The starting design is a nanobody that lays all three CDR loops against a mostly helical surface of its target, a putative MarR family transcriptional regulator from Methanocella. The structures and binding effects here are model predictions, and experiments might show something different.

Target sequence: MAKFILVMVFLIEQRWSYYIGKDLEEDGITTKQWLMALVIANGFKHAPSIQEVADAMSTTHQNVKQIASGMERQGLMRLERDEKNKRIIRLRVTEHCFRLFKSREEGDVRAVLSMFENISDDELRALFNVIAKMEHRADELYEGAKAMRKAKEC

Starting nanobody: QVQLQESGGGLVQPGGSLRLSCAASGFNFRLYIMNWVRQAPGEGREWVSSILGVPGVTYYADSVKGRFTIARDNVKNTLYLLMDSLKSDDTAVYYCARSFYAQRYSQNRFSSWGQGTQVTVSS

In silico complex, binder last:
């Protein structure tokens, strides 16, 4: 059972990423840009630093800076030096980006309804609880693997 | 047509309690984040609380944490805010608002708003 579920999770992720990515292409944004904007908009009260976003997304400072710079060239993000520590770059989602998300909202609601068609609210609650446990365990394994790699480099 | 209608406001003494309701119609309620936002006289809007559709994960502003409880009924399409231990600082017009993506500290990103209900905390 568990081996089959693991394979299905990987396949679902790949198929949904393809579907979402194709839809986003029409608006000139990538799935990574879209995800970063959502993380910043929902995960932080104040404009986060690049490192804070990197930590939240389990990625590198360099990768966050690369994606954010691409978004800035498109007018979707503003990179601003922190007033008190000018070594820190703060990331701010622009009004243009929020207008784009607002314009997509009804279509995105339909996409989510389509993705979870024939799944009851009770099934969604059970699935969410299981996925939350799996995500927590995946985070532990990920952090353990990072710690082991860092120990070998010393 | 999207409609959000708040009710349950009123005058209450400090330390008292109120329960606000927001009746929602015209959209798939369970798919949207629902939010409470308040505006005190002469001040900007302040985000109070948010709740996800399913499984109903909740978030609170530091100023109300431990005193306010947000809840939703996805069968009745109704959002609630239970306010306990009310202070004069809680005096404001309280709005419900929906969002799909954002629950941020800036409320200009919410997609639909109610008309508001007045809460007055006065001795």
């Amino acid at each position: 059972m568990a081996k089959f579920i693991l394979v299905m999770v990987f396949l679902i992720e790949q198929r949904w990423s393809y579907y979402i990515g194709k839809d986003l292409e029409e608006d000139g944004i990538t799935t990574k840009q879209w995800l970063m904007a959502l993380v910043i908009a929902n995960g932080f009260k104040h404009a986060p630093s690049i490192q804070e976003v990197a930590d939240a997304m389990s990625t590198t400072h360099q990768n966050v800076k690369q994606i954010a710079s691409g978004m800035e060239r498109q007018g979707l993000m503003r990179l601003e030096r922190d007033e008190k520590n000018k070594r820190i770059i703060r990331l701010r989602v622009t009004e243009h980006c929020f207008r784009l998300f607002k314009s997509r909202e009804e279509g995105d609601v339909r996409a989510v309804l389509s993705m979870f068609e024939n799944i009851s609210d009770d099934e969604l609650r059970a699935l969410f609880n299981v996925i939350a446990k799996m995500e927590h365990r995946a985070d532990e394994l990920y952090e353990g693997a990072k710690a082991m790699r860092k120990a070998k480099e010393c | 047509q999207v409609q959000l209608q708040e009710s349950g406001g009123g005058l209450v003494q400090p330390g008292g309690s109120l329960r606000l309701s927001c009746a929602a119609s015209g959209f798939n309620f369970r798919l949207y984040i629902m939010n409470w936002v308040r505006q005190a006289p002469g001040e900007g809007r302040e985000w109070v609380s948010s709740i996800l559709g399913v499984p109903g994960v909740t978030y609170y502003a530091d100023s109300v944490k431990g005193r306010f409880t947000i809840a939703r009924d996805n069968v009745k399409n109704t959002l609630y805010l239970l306010m306990d231990s009310l202070k004069s600082d809680d005096t404001a017009v309280y709005y419900c608002a929906r969002s799909f993506y954002a629950q941020r500290y800036s409320q200009n990103r919410f997609s639909s708003w109610g008309q508001g209900t007045q809460v007055t905390v006065s001795s």

Numbering runs sequentially along each chain and follows no antibody scheme. In CDR1, Arg30 forms a salt bridge with target Asp121, while Leu31 and Tyr32 rest on the stretch from target Glu105 to Leu113. CDR2 lies against target Arg125 and Phe128. In CDR3, Phe100 and Tyr101 meet around target Asp108, Tyr105 reaches a target loop, and Arg109 pairs with target Glu95. Each variant is made from the template, the best design so far, and compared with it.

Q: Binder Tyr32 rests on target Glu105 and Val109, while binder Asn108 has no steady partner. What do Tyr32Val and Asn108Glu do together?

A: The variant is predicted to bind far more weakly, and it cannot be placed reliably on the target. Valine may be too short to cover the surface under the ring, but either edit could be responsible.

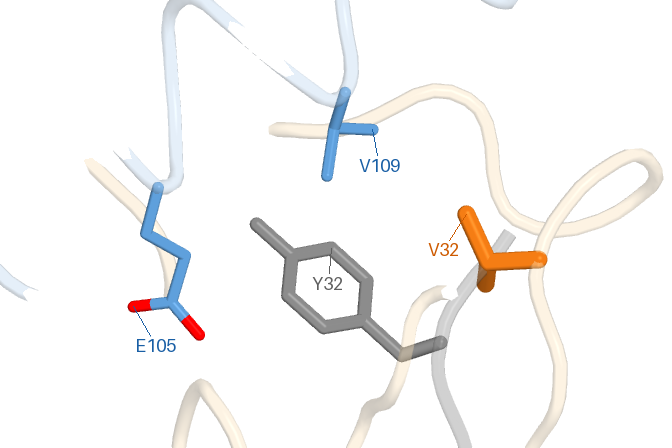
Tyr32Val beside target Glu105 and Val109, with the old side chain gray, the new one orange and target residues blue. Here and below, any dashes link polar atoms that lie close in one sampled model; the text goes by what most predictions agree on, which may be fewer bonds.

Q: Binder Arg98 grazes target Glu105, and binder Ser111 hydrogen-bonds to it. How does Arg98Tyr with Ser111Lys fare?

A: This pair is predicted to bind more weakly, with no dependable structure to inspect. Lysine might seem to suit a glutamate, but it may be too long for the place serine occupies. Losing the arginine could also matter.

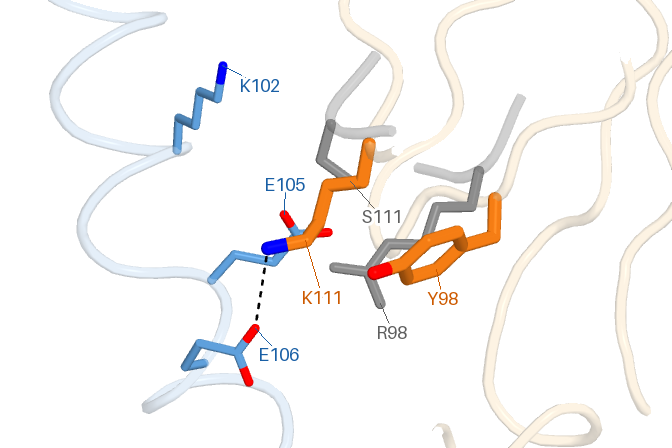
Ser111Lys and Arg98Tyr with target Lys102, Glu105 and Glu106.

Q: Neither Ile33 nor Asn108 of the binder touches the target consistently. What follows from Ile33Thr with Asn108Arg?

A: The nanobody is predicted to bind more weakly, and its placement becomes uncertain. The contacts do not explain this result.

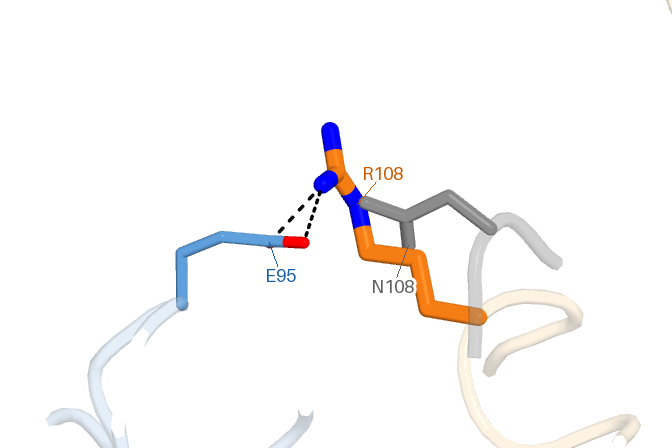
Asn108Arg with target Glu95.

Q: Tyr32Arg puts a positive charge where the ring lies on target Glu105 and Val109. What is the effect?

A: Binding is predicted to be much weaker, and no trustworthy arrangement emerges. The site probably needs a broad ring over the valine and the glutamate's carbon chain, which an opposite charge cannot replace.

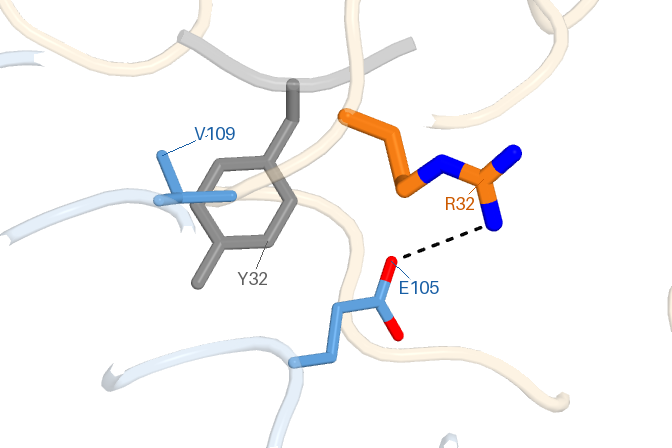
Tyr32Arg with target Glu105 and Val109.

Q: Binder Leu31 sits against target Leu113. What does shortening it through Leu31Val do?

A: The variant is predicted to bind more tightly and becomes the template. Valine still meets Leu113. Elsewhere, binder Gln103 settles against target Asn42, while binder Phe100 loses its backbone hydrogen bond to target Glu105. A smaller nonpolar group may let the loops seat more comfortably, though the contacts give no clear cause.

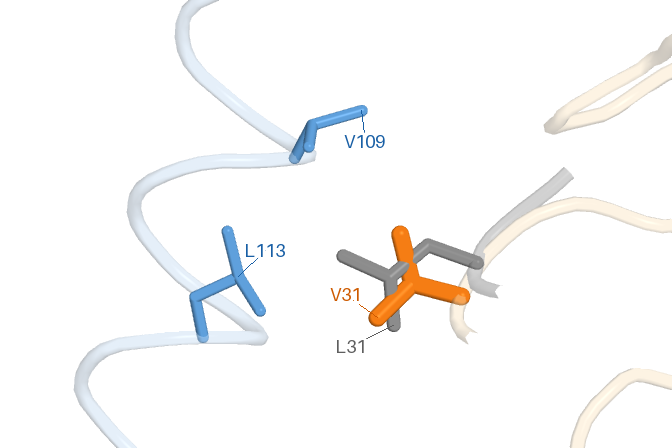
Leu31Val with target Val109 and Leu113.

Q: Binder Tyr101 touches target Trp34, Leu38, Phe101 and Asp108, hydrogen-bonding to Asp108 and, through its backbone, to Asn42. How does Tyr101Leu compare?

A: With leucine, the design is predicted to bind more weakly. Only the Leu38 contact and the backbone bond survive at this position. Binder Gln103 also loses its packing against target Asn42, although binder Leu52 gains target Phe128. Leucine is nonpolar, but it likely falls short because it lacks the ring's reach and a hydroxyl for Asp108.

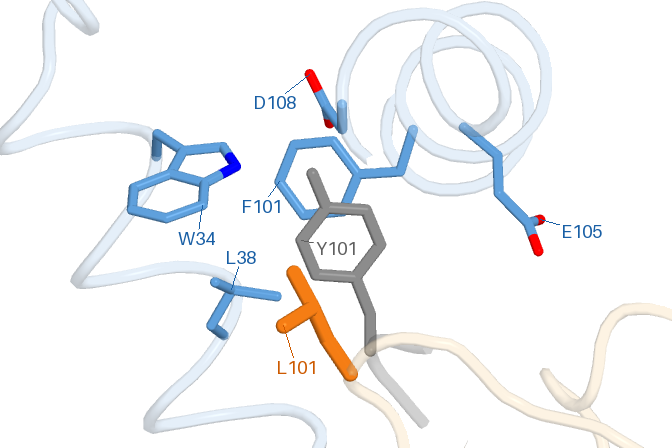
Tyr101Leu with target Trp34, Leu38, Phe101, Glu105 and Asp108.

Q: Binder Arg109 makes a salt bridge with target Glu95 and leans on target Phe98. What happens with Arg109Phe?

A: This design is predicted to bind more tightly, so the edit joins Leu31Val in the template. The salt bridge is gone, and the ring nestles among target Leu38, Ala41, Phe98 and Phe101. Binder Asn108 now touches target Phe98 and makes a backbone hydrogen bond to Lys102. Binder Tyr101 gains a bond to the backbone of target Phe101 but lets go of Trp34 and Asn42. Covering this nonpolar patch is probably worth more than the charge pair, which must compete with water.

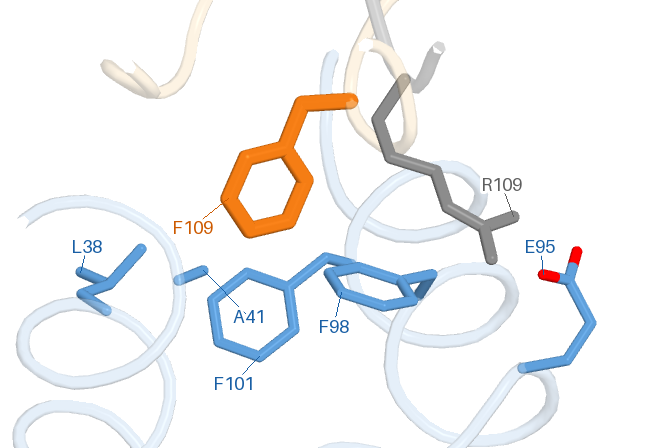
Arg109Phe with target Leu38, Ala41, Glu95, Phe98 and Phe101.

Q: Binder Tyr105 lies across target Gly43, Phe44 and Lys45. What does Tyr105Thr change?

A: Predicted binding stays about the same, and the template keeps tyrosine. Threonine finds no steady partner, and binder Asn108 loses its bond to target Lys102. However, binder Tyr101 and Ser106 gain hydrogen bonds to target Asn42 and Ala41, respectively. Either these compensate or the ring contributes little.

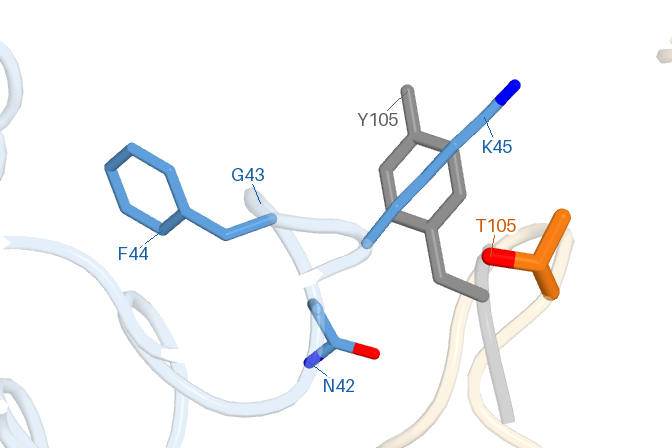
Tyr105Thr with target Asn42, Gly43, Phe44 and Lys45.

Q: Binder Phe100 covers target Glu105, Asp108, Val109 and Val112. How does Phe100Arg do among these acids and valines?

A: It is predicted to bind far more weakly, with no reliable placement. Despite the acids, this spot seems to call for nonpolar packing, and burying a charge against valines would be costly.

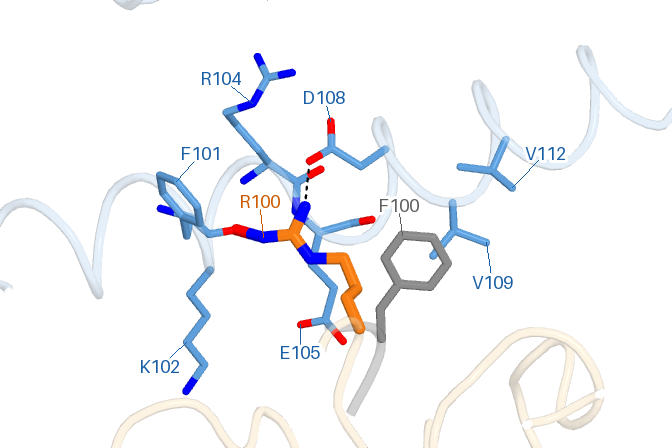
Phe100Arg with target Phe101, Lys102, Arg104, Glu105, Asp108, Val109 and Val112.

Q: In the current template, binder Tyr32 hydrogen-bonds to target Glu105 as well as resting on it and Val109. What comes of Tyr32Lys?

A: The lysine variant is predicted to bind much more weakly, and its contacts cannot be assigned with confidence. As with arginine, a flexible cation is apparently a poor substitute for a flat ring tipped with a hydroxyl.

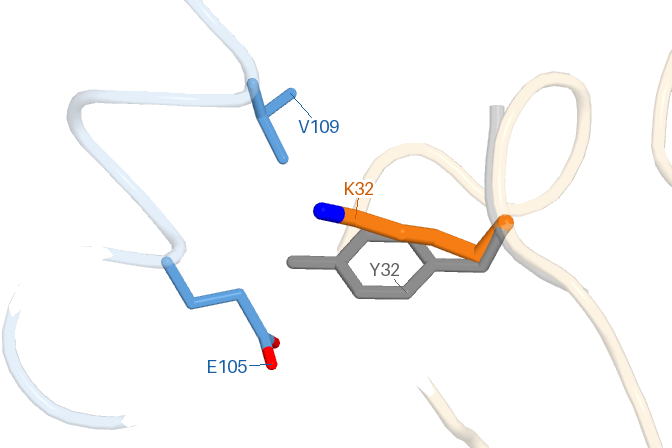
Tyr32Lys laid onto the template's pose, with target Glu105 and Val109.

Q: Binder Arg30 pairs with target Asp121, and binder Phe100 spans target Glu105, Asp108, Val109 and Val112. What do Arg30Lys and Phe100Leu do together?

A: The variant is predicted to bind about as tightly as the template, and neither edit is kept. Lysine preserves the salt bridge, and leucine holds all the ring's partners except Val112. Nearby contacts shift both ways: binder Val31 gains target Val109, for example, while binder Tyr101 loses its packing against target Asp108. Each replacement plausibly retains the chemistry its site needs, though opposing effects could be cancelling.

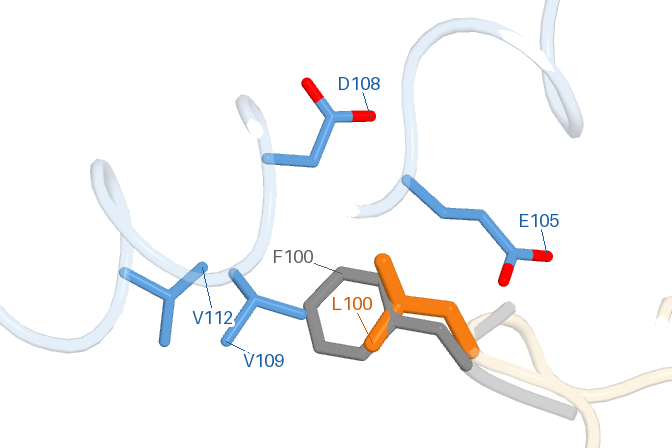
Phe100Leu with target Glu105, Asp108, Val109 and Val112.

Q: Binder Val57 touches target Phe128. What does the extra carbon of Val57Leu bring?

A: Predicted binding is essentially unchanged, so valine stays. Leucine meets the same ring and nothing else shifts, suggesting that the added bulk finds no further surface to cover.

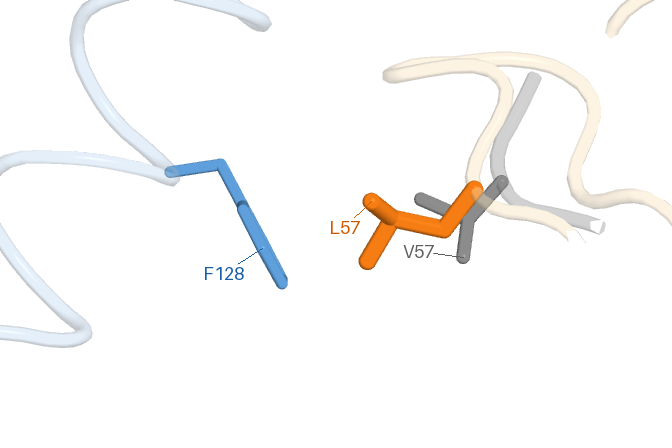
Val57Leu with target Phe128.

Q: Binder Tyr101 now lies among target Leu38, Phe101, Glu105 and Asp108, hydrogen-bonding to Asp108 and the Phe101 backbone. How does Tyr101Arg fare?

A: Far weaker binding is predicted, and no convincing complex forms in the model. Arginine can donate hydrogen bonds, but its charged tip probably suits the leucine and phenylalanine poorly. Taken with Tyr101Leu, this suggests a site that uses both ring packing and polar bonding.

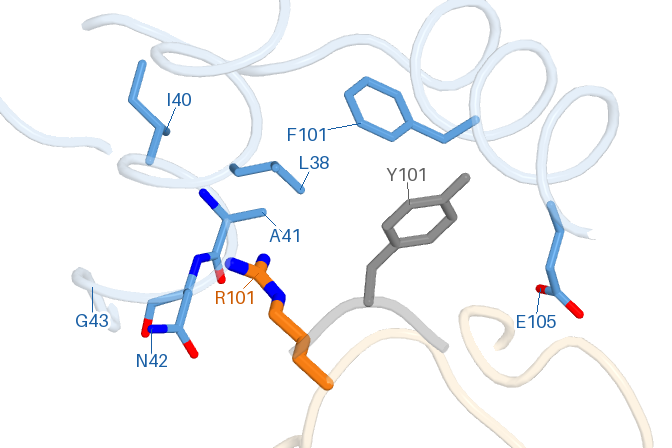
Tyr101Arg laid onto the template's pose, with target Leu38, Ile40, Ala41, Asn42, Gly43, Phe101 and Glu105.

Q: Binder Ser111 offers a hydrogen bond to target Glu105. What is the result of Ser111His?

A: The design is predicted to bind more weakly. Histidine keeps the bond and adds packing against target Lys102 and Glu105, but binder Tyr101 and Asn108 lose their respective hydrogen bonds to target Phe101 and Lys102. The larger side chain may nudge CDR3 out of place, which would also fit the earlier variant containing Ser111Lys.

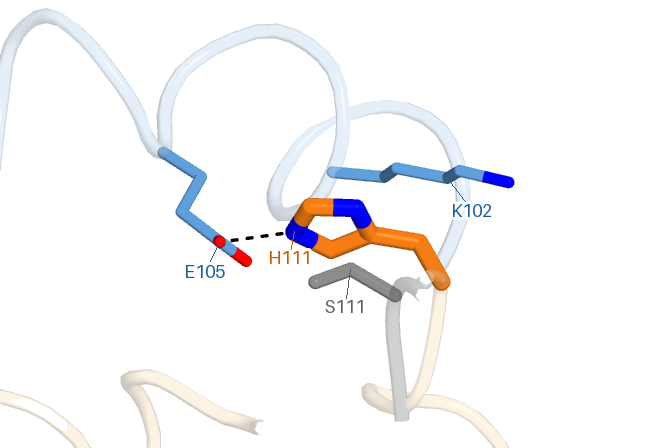
Ser111His with target Lys102 and Glu105.

Q: Binder Gln103 hydrogen-bonds through its backbone to target Asn42. What does Gln103Val do?

A: The prediction is for similar binding, and the template stands. Valine makes the same bond, as expected of a backbone interaction. Binder Tyr101 and Ser106 gain contacts with target Asn42 and Ala41, while binder Phe109 loses target Leu38. The glutamine side chain appears dispensable.

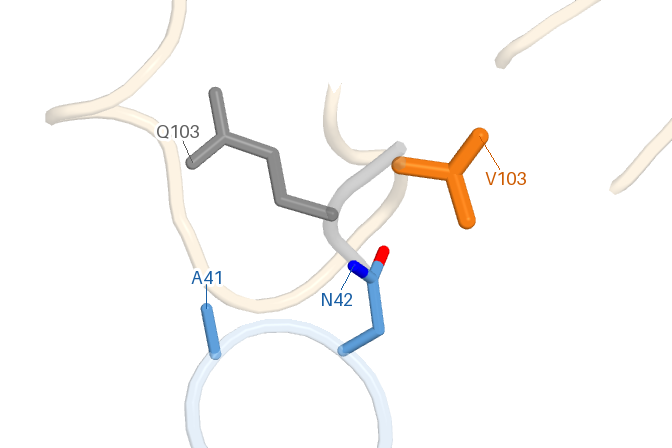
Gln103Val with target Ala41 and Asn42.

Q: Tyr105Phe removes the hydroxyl from the binder ring that lies on target Gly43, Phe44 and Lys45. How does binding respond?

A: The two designs are predicted to bind about equally, and tyrosine is retained. Phenylalanine still meets Phe44 and Lys45, and binder Tyr101 and Ser106 gain the hydrogen bonds seen with Tyr105Thr. Both variants point to a tolerant position.

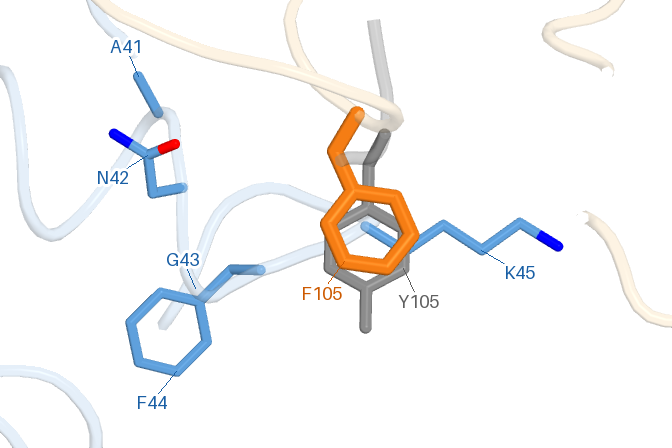
Tyr105Phe with target Ala41, Asn42, Gly43, Phe44 and Lys45.

Q: Binder Pro55 rests on target Arg125 and Phe128, and binder Gln103 has its backbone bond to target Asn42. What happens with Pro55Ala plus Gln103Ser?

A: The pair is predicted to bind more tightly, and both edits enter the template. Alanine keeps only Phe128, serine merely brushes Asn42, and binder Phe109 slips off target Leu38. The gains fall to neighbors: binder Val54 and Tyr101 form backbone hydrogen bonds to target Arg125 and Asn42, respectively, and binder Ala102 meets target Ala41. Smaller residues may let both loops settle closer, but neither edit can be credited alone.

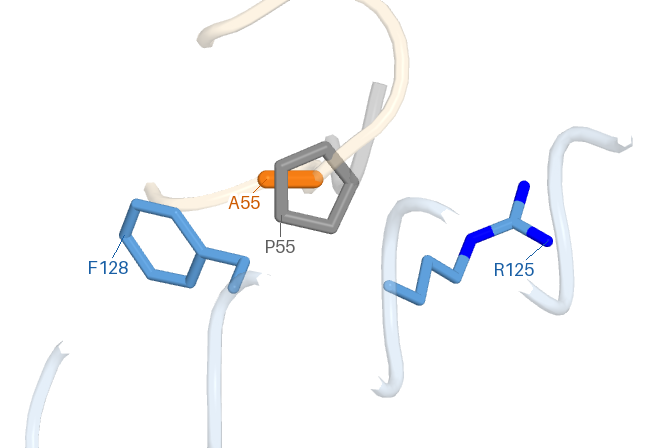
Pro55Ala with target Arg125 and Phe128.

Q: Binder Phe100 covers target Glu105, Asp108, Val109 and Val112, while binder Tyr101 engages target Leu38, Asn42, Phe101, Glu105 and Asp108. What do Phe100Met and Tyr101Ala do?

A: This variant is predicted to bind far more weakly and is set aside. Methionine holds only Glu105 and Val109, and alanine scarcely reaches Leu38 and Asn42. Binder Tyr32 also loses its hydrogen bond to target Glu105. Removing the tyrosine ring is a likely cause, given the other edits there, but methionine's share cannot be separated.

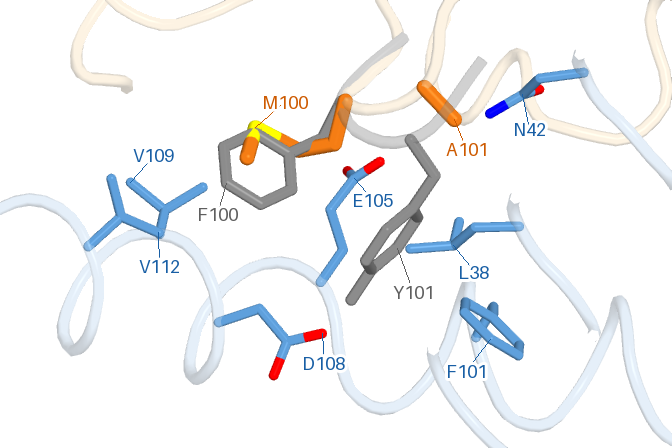
Tyr101Ala and Phe100Met with target Leu38, Asn42, Phe101, Glu105, Asp108, Val109 and Val112.

The best design in the series carries Leu31Val, Pro55Ala, Gln103Ser and Arg109Phe. It is predicted to bind far more tightly than the starting nanobody, and its interface is modelled with confidence.

Final nanobody: QVQLQESGGGLVQPGGSLRLSCAASGFNFRVYIMNWVRQAPGEGREWVSSILGVAGVTYYADSVKGRFTIARDNVKNTLYLLMDSLKSDDTAVYYCARSFYASRYSQNFFSSWGQGTQVTVSS

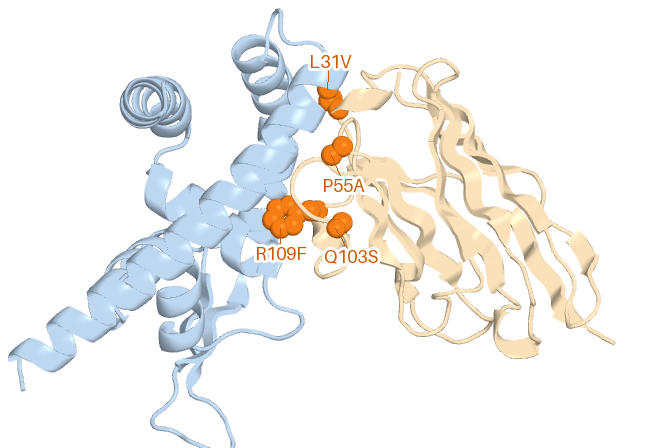
The whole final complex, with the target pale blue, the binder pale orange and the side chains that differ from the start as orange spheres.

For this target, the predictions favor an interface carried by aromatic and nonpolar side chains at binder positions 32, 100, 101 and 109. Tyrosines at 32 and 101 combine packing with hydrogen bonds to target Glu105 and Asp108. Position 100 suits a bulky nonpolar group, with leucine tolerated alongside Arg30Lys, and position 109 prefers phenylalanine against target Phe98 and Phe101.

Around that core, they favor valine at binder position 31, a small serine at 111, and alanine at 55 together with serine at 103. A positive residue at 30 maintains the salt bridge to target Asp121, while binder positions 57 and 105 tolerate the replacements tried. They argue against shrinking the core tyrosines, adding bulk at 111 and, above all, trading the rings at 32, 100 or 101 for positive charges, however inviting the target's nearby acids look.